Scientist: Which surface of the target does this minibinder cover? The target is a PRD domain-containing protein from Propionispira.

The target sequence is MKTKVLQQILRDASLDAEGNVLLKKTLDDIEEILIDTRNCIPDERYLAVGHHMAEVIKRAQRGEVLAKIDQDTEDQIEGSYKEKSRNILTSLKSLGDTTTSSSEIILLAIHLQCASNGF

The starting binder is MKEEAKELVKELYKAPKNIKLFIKAYDRLLKIAFGDSEEAKELRKEIEEQYKKSGTIFDFFGIVVLKVLNQ

Predicted structure:
């Protein structure tokens, strides 16, 4: 558990109470996925994906939908990471259906794939 | 080239709020990943807009990292 890094993200993101609960939950899920792929997650990677997840939650609370990600970028993402991303984002469906848009799935999948490959 | 890009990514993750370091390293990383393409110009604009809105780069910066990984 990255307790100090998590507290930094919570302070910086300024989410409401519901958002903080969802952020903690999704980061625990992400950490489990990354350990399962044989990578120890460095603090800086946890910080990066944590800030991303905070923005996912904020967009969902606002009903904001991101522009479509280009096909060339999507084609570089292995299907297994897109599935893992979708599963994580589905846990946020209490915030509405925008959390599982294709752009949200792709952006989180990029974090998972990069981290699993040592970035 | 790939090793230089990896080190730049690590430095950017360590200093997510240092905008001057971010701009400098980010421009270099974009050149490594995309050259001087129109794709690089568009991505730079999107990331700058994200930073202005939220104070973070981490929504779209991963696209640059992914390109580096796949070179």

Colleague: It covers a mostly helical face, with nonpolar side chains such as the target's Leu107, Ile110, Cys114 and Phe119 alongside histidines and charged residues. All the structures and changes in binding here come from computation, not measurement.

Scientist: What does the swap E39S do?

Colleague: It is predicted to improve binding and becomes the current lead. Glu39, in the binder's third helix, sits near the target's Asp70, also negative. Serine makes no lasting contact, so the gain probably comes from relieving repulsion.

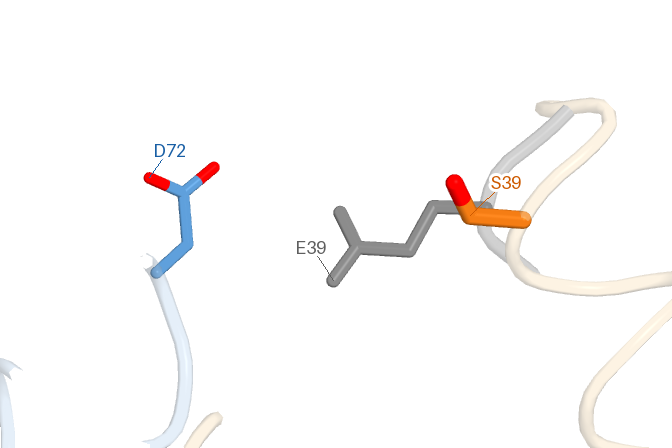
E39S near the target's Asp72, with the old side chain gray, the new one orange and target residues blue. Dashes in these pictures mark polar contacts in a single prediction; the description keeps to bonds found in a majority of the models.

Scientist: What about F58E, in the loop before the fourth helix?

Colleague: Predicted affinity falls sharply. The binder's Phe58 rests on the target's Ala48, and its backbone hydrogen-bonds to the target's His111. With glutamate, no reliable bound arrangement emerges, so contacts cannot explain the fall.

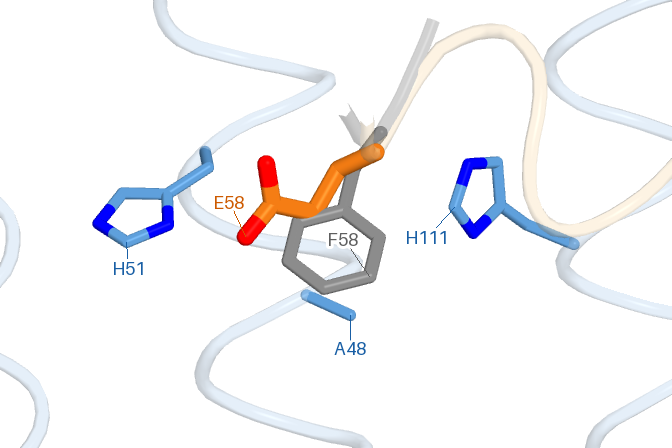
F58E with the target's Ala48, His51 and His111.

Scientist: And F58Y?

Colleague: That candidate ranks worse. Tyrosine keeps both interactions and also reaches the target's His51, while the binder's Leu66 loses touch with the target's Cys114. Why an added hydroxyl should cost anything is unclear.

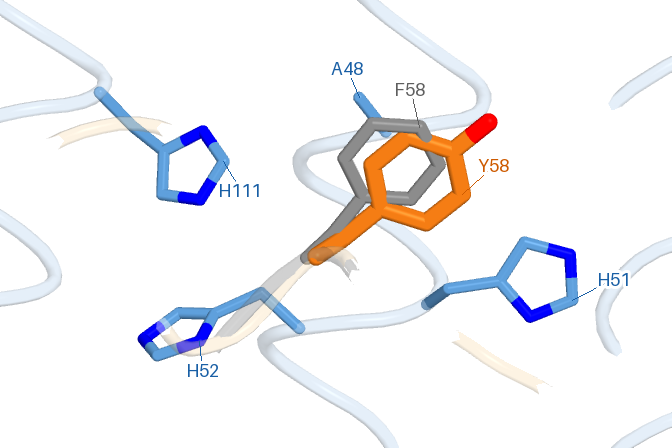
F58Y with the target's Ala48, His51, His52 and His111.

Scientist: How does F58M+K67Y fare?

Colleague: It is predicted to impair binding severely. Methionine keeps the contacts of Phe58 and adds the target's His52. In the fourth helix, Lys67 only grazes the target's Gln76, whereas tyrosine hydrogen-bonds to it and to the target's Thr73. These gains don't explain the result, and neither swap can be blamed separately.

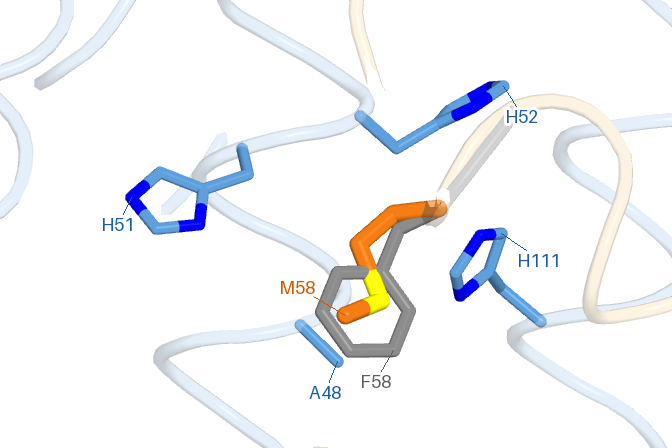
F58M with the target's Ala48, His51, His52 and His111.

Scientist: What happens with I23L+S39K?

Colleague: Predicted affinity rises, and both swaps enter the current lead. Position 23, in the binder's second helix, has no stable target contact either way. Lys39 forms a salt bridge with the target's Asp70, which serine cannot. That attraction is a plausible cause, though the swaps aren't separated.

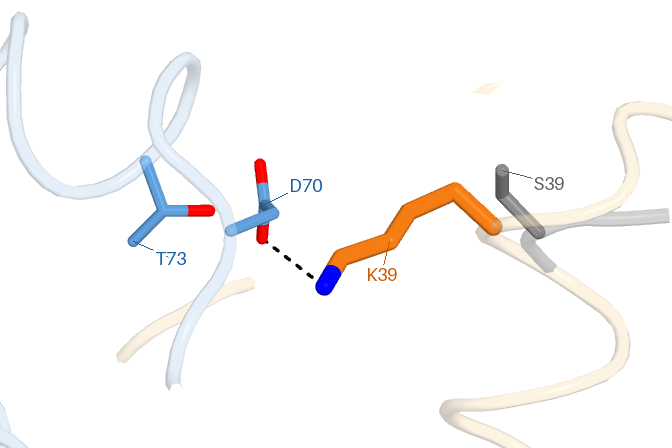
S39K with the target's Asp70 and Thr73.

Scientist: And G62S, in the fourth helix?

Colleague: It is expected to reduce affinity. The binder's Gly62 just brushes the target's Ile110 and Cys114, while serine presses against the target's Ile110 and His111. There may be too little room for a side chain.

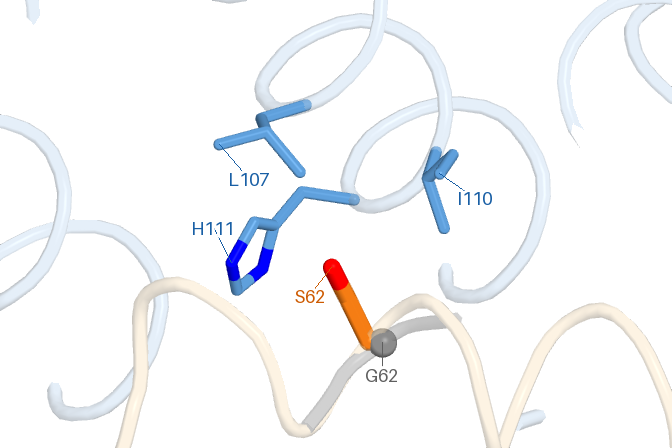
G62S with the target's Leu107, Ile110 and His111.

Scientist: What does K53I+K67S give?

Colleague: A candidate that ranks worse. Lys53, in the binder's third helix, grazes the target's Glu64, and isoleucine loses that contact. Serine at 67 skims the target's Gln76, as lysine does. Removing positive charge near an acidic surface might matter, but neither swap is isolated.

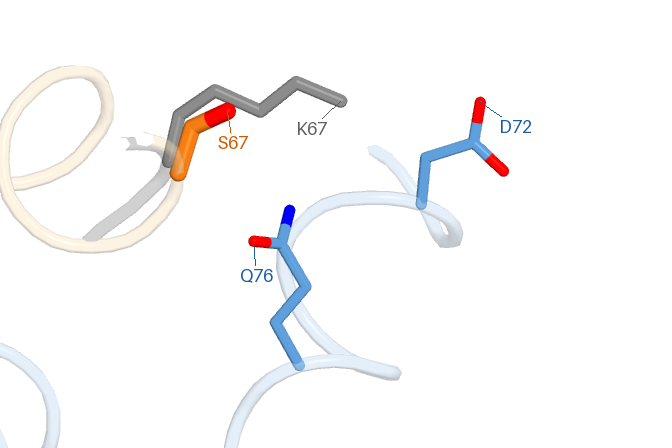
K67S with the target's Asp72 and Gln76.

Scientist: How about D59V?

Colleague: It is predicted to be very harmful. The binder's loop residue Asp59 hydrogen-bonds to the target's His52 and forms a salt bridge with its Arg59, despite lying near its Glu55. Valine can do neither and rests on the target's Leu107 instead. The binder's Phe60 and Ile63 lose that leucine, and the backbone bond from position 58 disappears, suggesting that aspartate positions the loop.

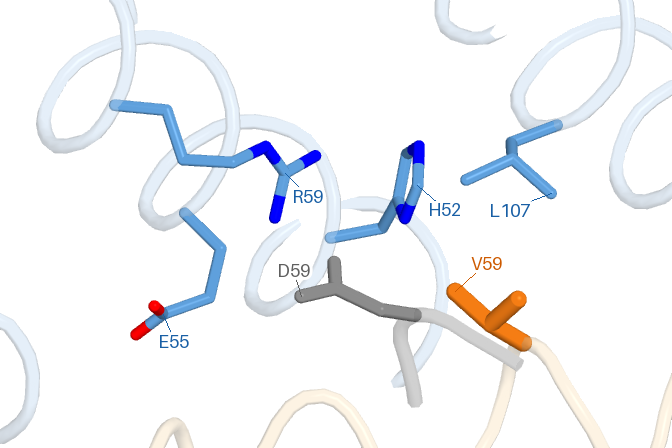
D59V with the target's His52, Glu55, Arg59 and Leu107.

Scientist: And T56A, in the same loop?

Colleague: Predicted affinity falls. Both threonine and alanine lie against the target's Glu55, so the contacts offer no clear reason.

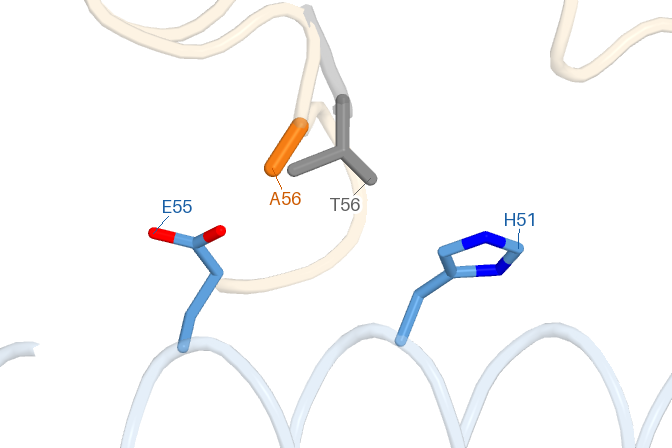
T56A with the target's His51 and Glu55.

Scientist: What does L66E do?

Colleague: It ranks far worse. Leu66, in the binder's fourth helix, nestles against the target's Gln76, Ile110 and Cys114. Glutamate hydrogen-bonds to the target's Gln113 but leaves Gln76 and Ile110, and the binder's Leu69 and Asn70 lose contacts too. A charge is probably costly in this partly nonpolar site.

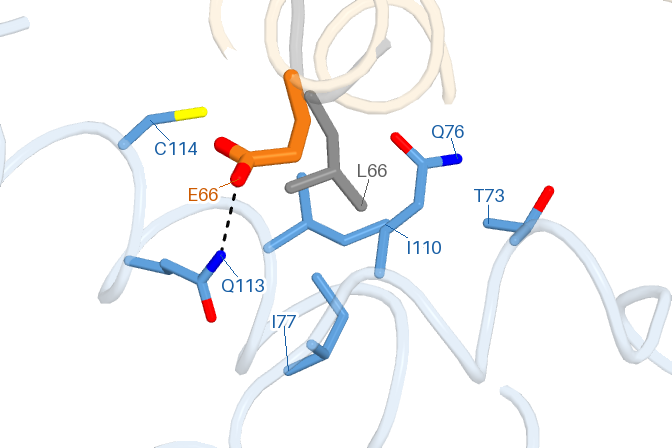
L66E with the target's Gln76, Ile110, Gln113 and Cys114.

Scientist: What about T56N?

Colleague: It is predicted to impair binding. Asparagine replaces threonine's packing against the target's Glu55 with a hydrogen bond, and the binder's Leu69 comes off the target's Cys114. Since alanine also ranks worse, threonine's branched shape may suit this loop.

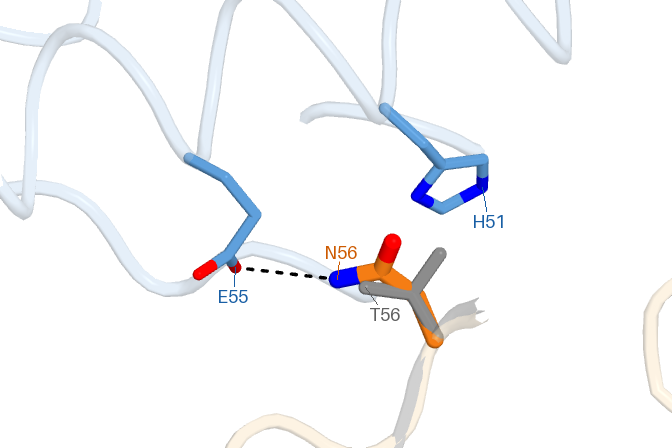
T56N with the target's His51 and Glu55.

Scientist: And K6M+L66F?

Colleague: Predicted affinity falls steeply. In the binder's first helix, methionine lies on the target's Phe119 just as lysine does. Phe66 keeps leucine's partners and adds the target's Thr73, Ile77 and Gln113, but the binder's Tyr13, Ile63 and Val65 each lose a contact. The ring may wedge the surfaces apart, although K6M could contribute.

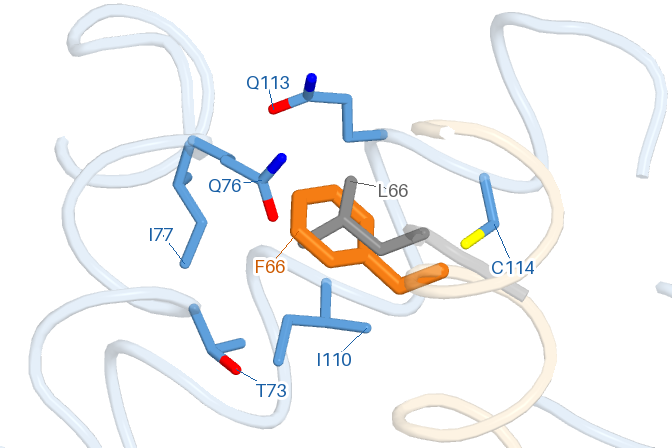
L66F with the target's Thr73, Gln76, Ile77, Ile110, Gln113 and Cys114.

Scientist: How does F58E+L69I fare?

Colleague: The pair is expected to enhance affinity and joins the current lead. Glu58 keeps the contact with the target's Ala48 and the backbone bond to its His111, and adds a hydrogen bond to its His51. In the fourth helix, Leu69 touches the target's Cys114, Asn117 and Phe119, while isoleucine keeps only Phe119.

F58E alone ranks far worse on the earlier lead, which lacks I23L+S39K. Its effect may therefore depend on the rest of the binder, and neither swap can take the credit.

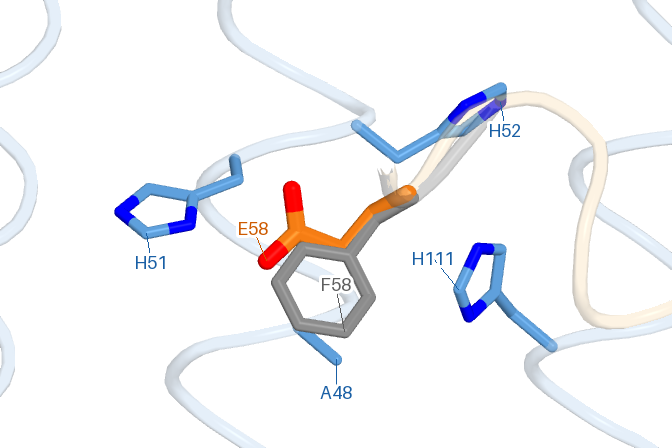
F58E with the target's Ala48, His51, His52 and His111.

Scientist: What about Y13F, in the first helix?

Colleague: It is predicted to be very harmful. Either ring lies against the target's Glu44, Arg45 and Ala48. However, the binder's Glu58 loses the target's His51, and its Lys53 loses a salt bridge now present with the target's Glu64. The hydroxyl may suit these charged surroundings and help seat the binder, though the local contacts don't show how.

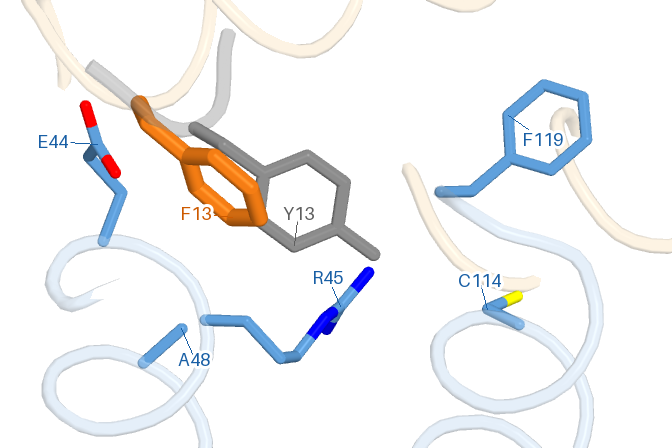
Y13F with the target's Glu44, Arg45 and Ala48.

Scientist: And G62S on this lead?

Colleague: It ranks far worse. Where glycine skims the target's Ile110 and Cys114, serine hydrogen-bonds to its Arg45, and the binder shifts. The binder's Glu58 loses its backbone bond to the target's His111. Both serine candidates fit the idea that this spot is cramped.

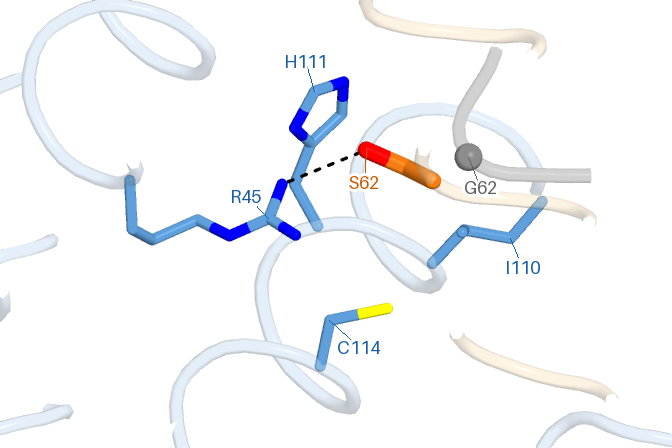
G62S with the target's Arg45, Ile110, His111 and Cys114.

Scientist: What does I69Y do?

Colleague: It is expected to reduce affinity greatly. Tyrosine touches the target's Phe119 as isoleucine does, and the binder's Tyr13 and Val65 now reach that ring too. Bulk may be the problem, but the contacts don't establish it.

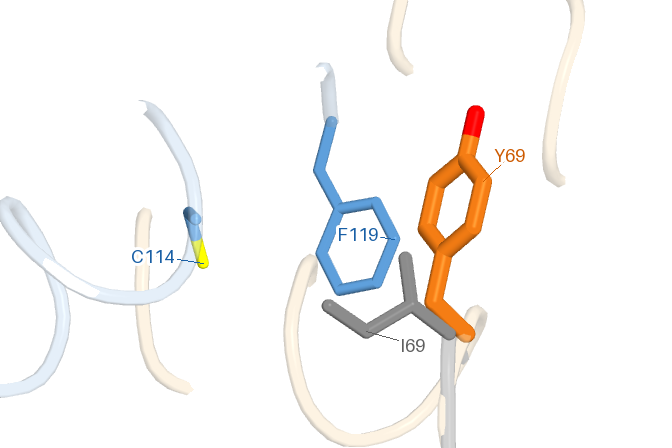
I69Y with the target's Cys114 and Phe119.

Scientist: And V9I, in the first helix?

Colleague: It is predicted to be helpful and is carried into the current lead. Both residues rest on the target's Phe119, and isoleucine's extra carbon may fill the space better. The binder's Leu66 also gains the target's Gln113 and Cys114, and its Glu58 gains the target's His52.

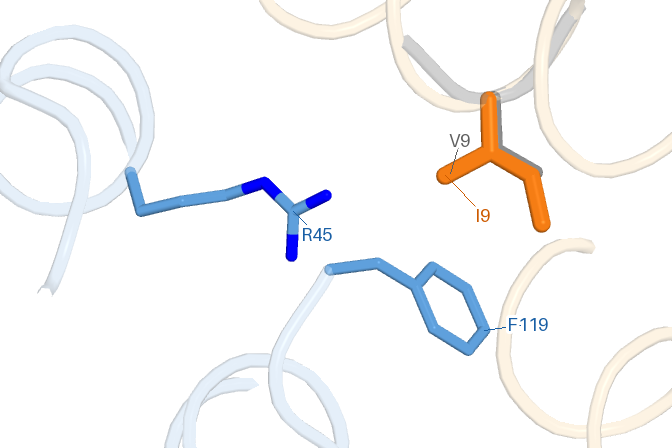
V9I with the target's Arg45 and Phe119.

Scientist: What happens with Y13F+P16Y?

Colleague: Predicted affinity falls sharply. Phe13 keeps tyrosine's partners. The binder's loop residue Pro16 has no persistent contact, whereas Tyr16 reaches the target's Leu47 and His51. Y13F alone ranks far worse on the previous lead, so it may be responsible, leaving P16Y's own effect unknown.

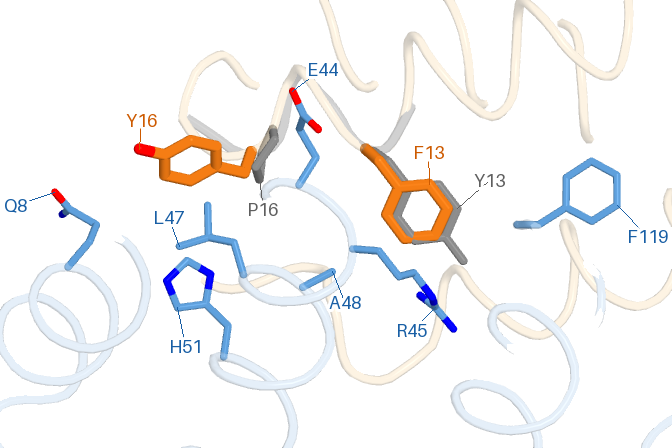
Y13F+P16Y with the target's Glu44, Arg45, Leu47, Ala48 and His51.

Scientist: Which design ranks best overall?

Colleague: The one carrying V9I+I23L+E39K+F58E+L69I, which ranks far better than the start and has a confidently predicted interface.

Its sequence is MKEEAKELIKELYKAPKNIKLFLKAYDRLLKIAFGDSEKAKELRKEIEEQYKKSGTIEDFFGIVVLKVINQ

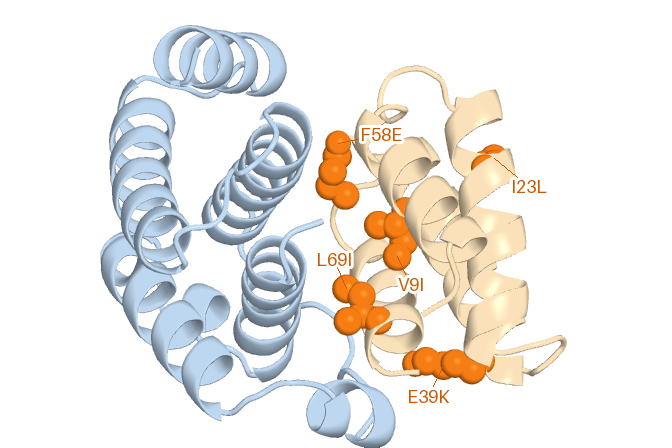
The final complex, with the target pale blue, the binder pale orange and side chains that differ from the start as orange spheres.

Scientist: So what does this target want from a binder?

Colleague: The predictions favor moderately sized aliphatic side chains on the target's nonpolar patch: the binder's Ile9 and Ile69 on Phe119, and its Leu66 on Ile110 and Cys114. The binder's Phe60 and Ile63 cover the target's Leu107, though neither is varied.

Among polar contacts, they favor the binder's Asp59 beside the target's His52 and Arg59, and lysine at binder position 39 facing the target's Asp70. The binder's Glu58 pairs with the target's His51, but is favored only in the company of other swaps.

They also favor keeping the binder's Tyr13, Thr56 and Gly62, and avoiding glutamate at 39 or 66, tyrosine at 69 and possibly a ring at 66. Extra contacts alone are a poor guide, since several candidates gain them while predicted affinity falls.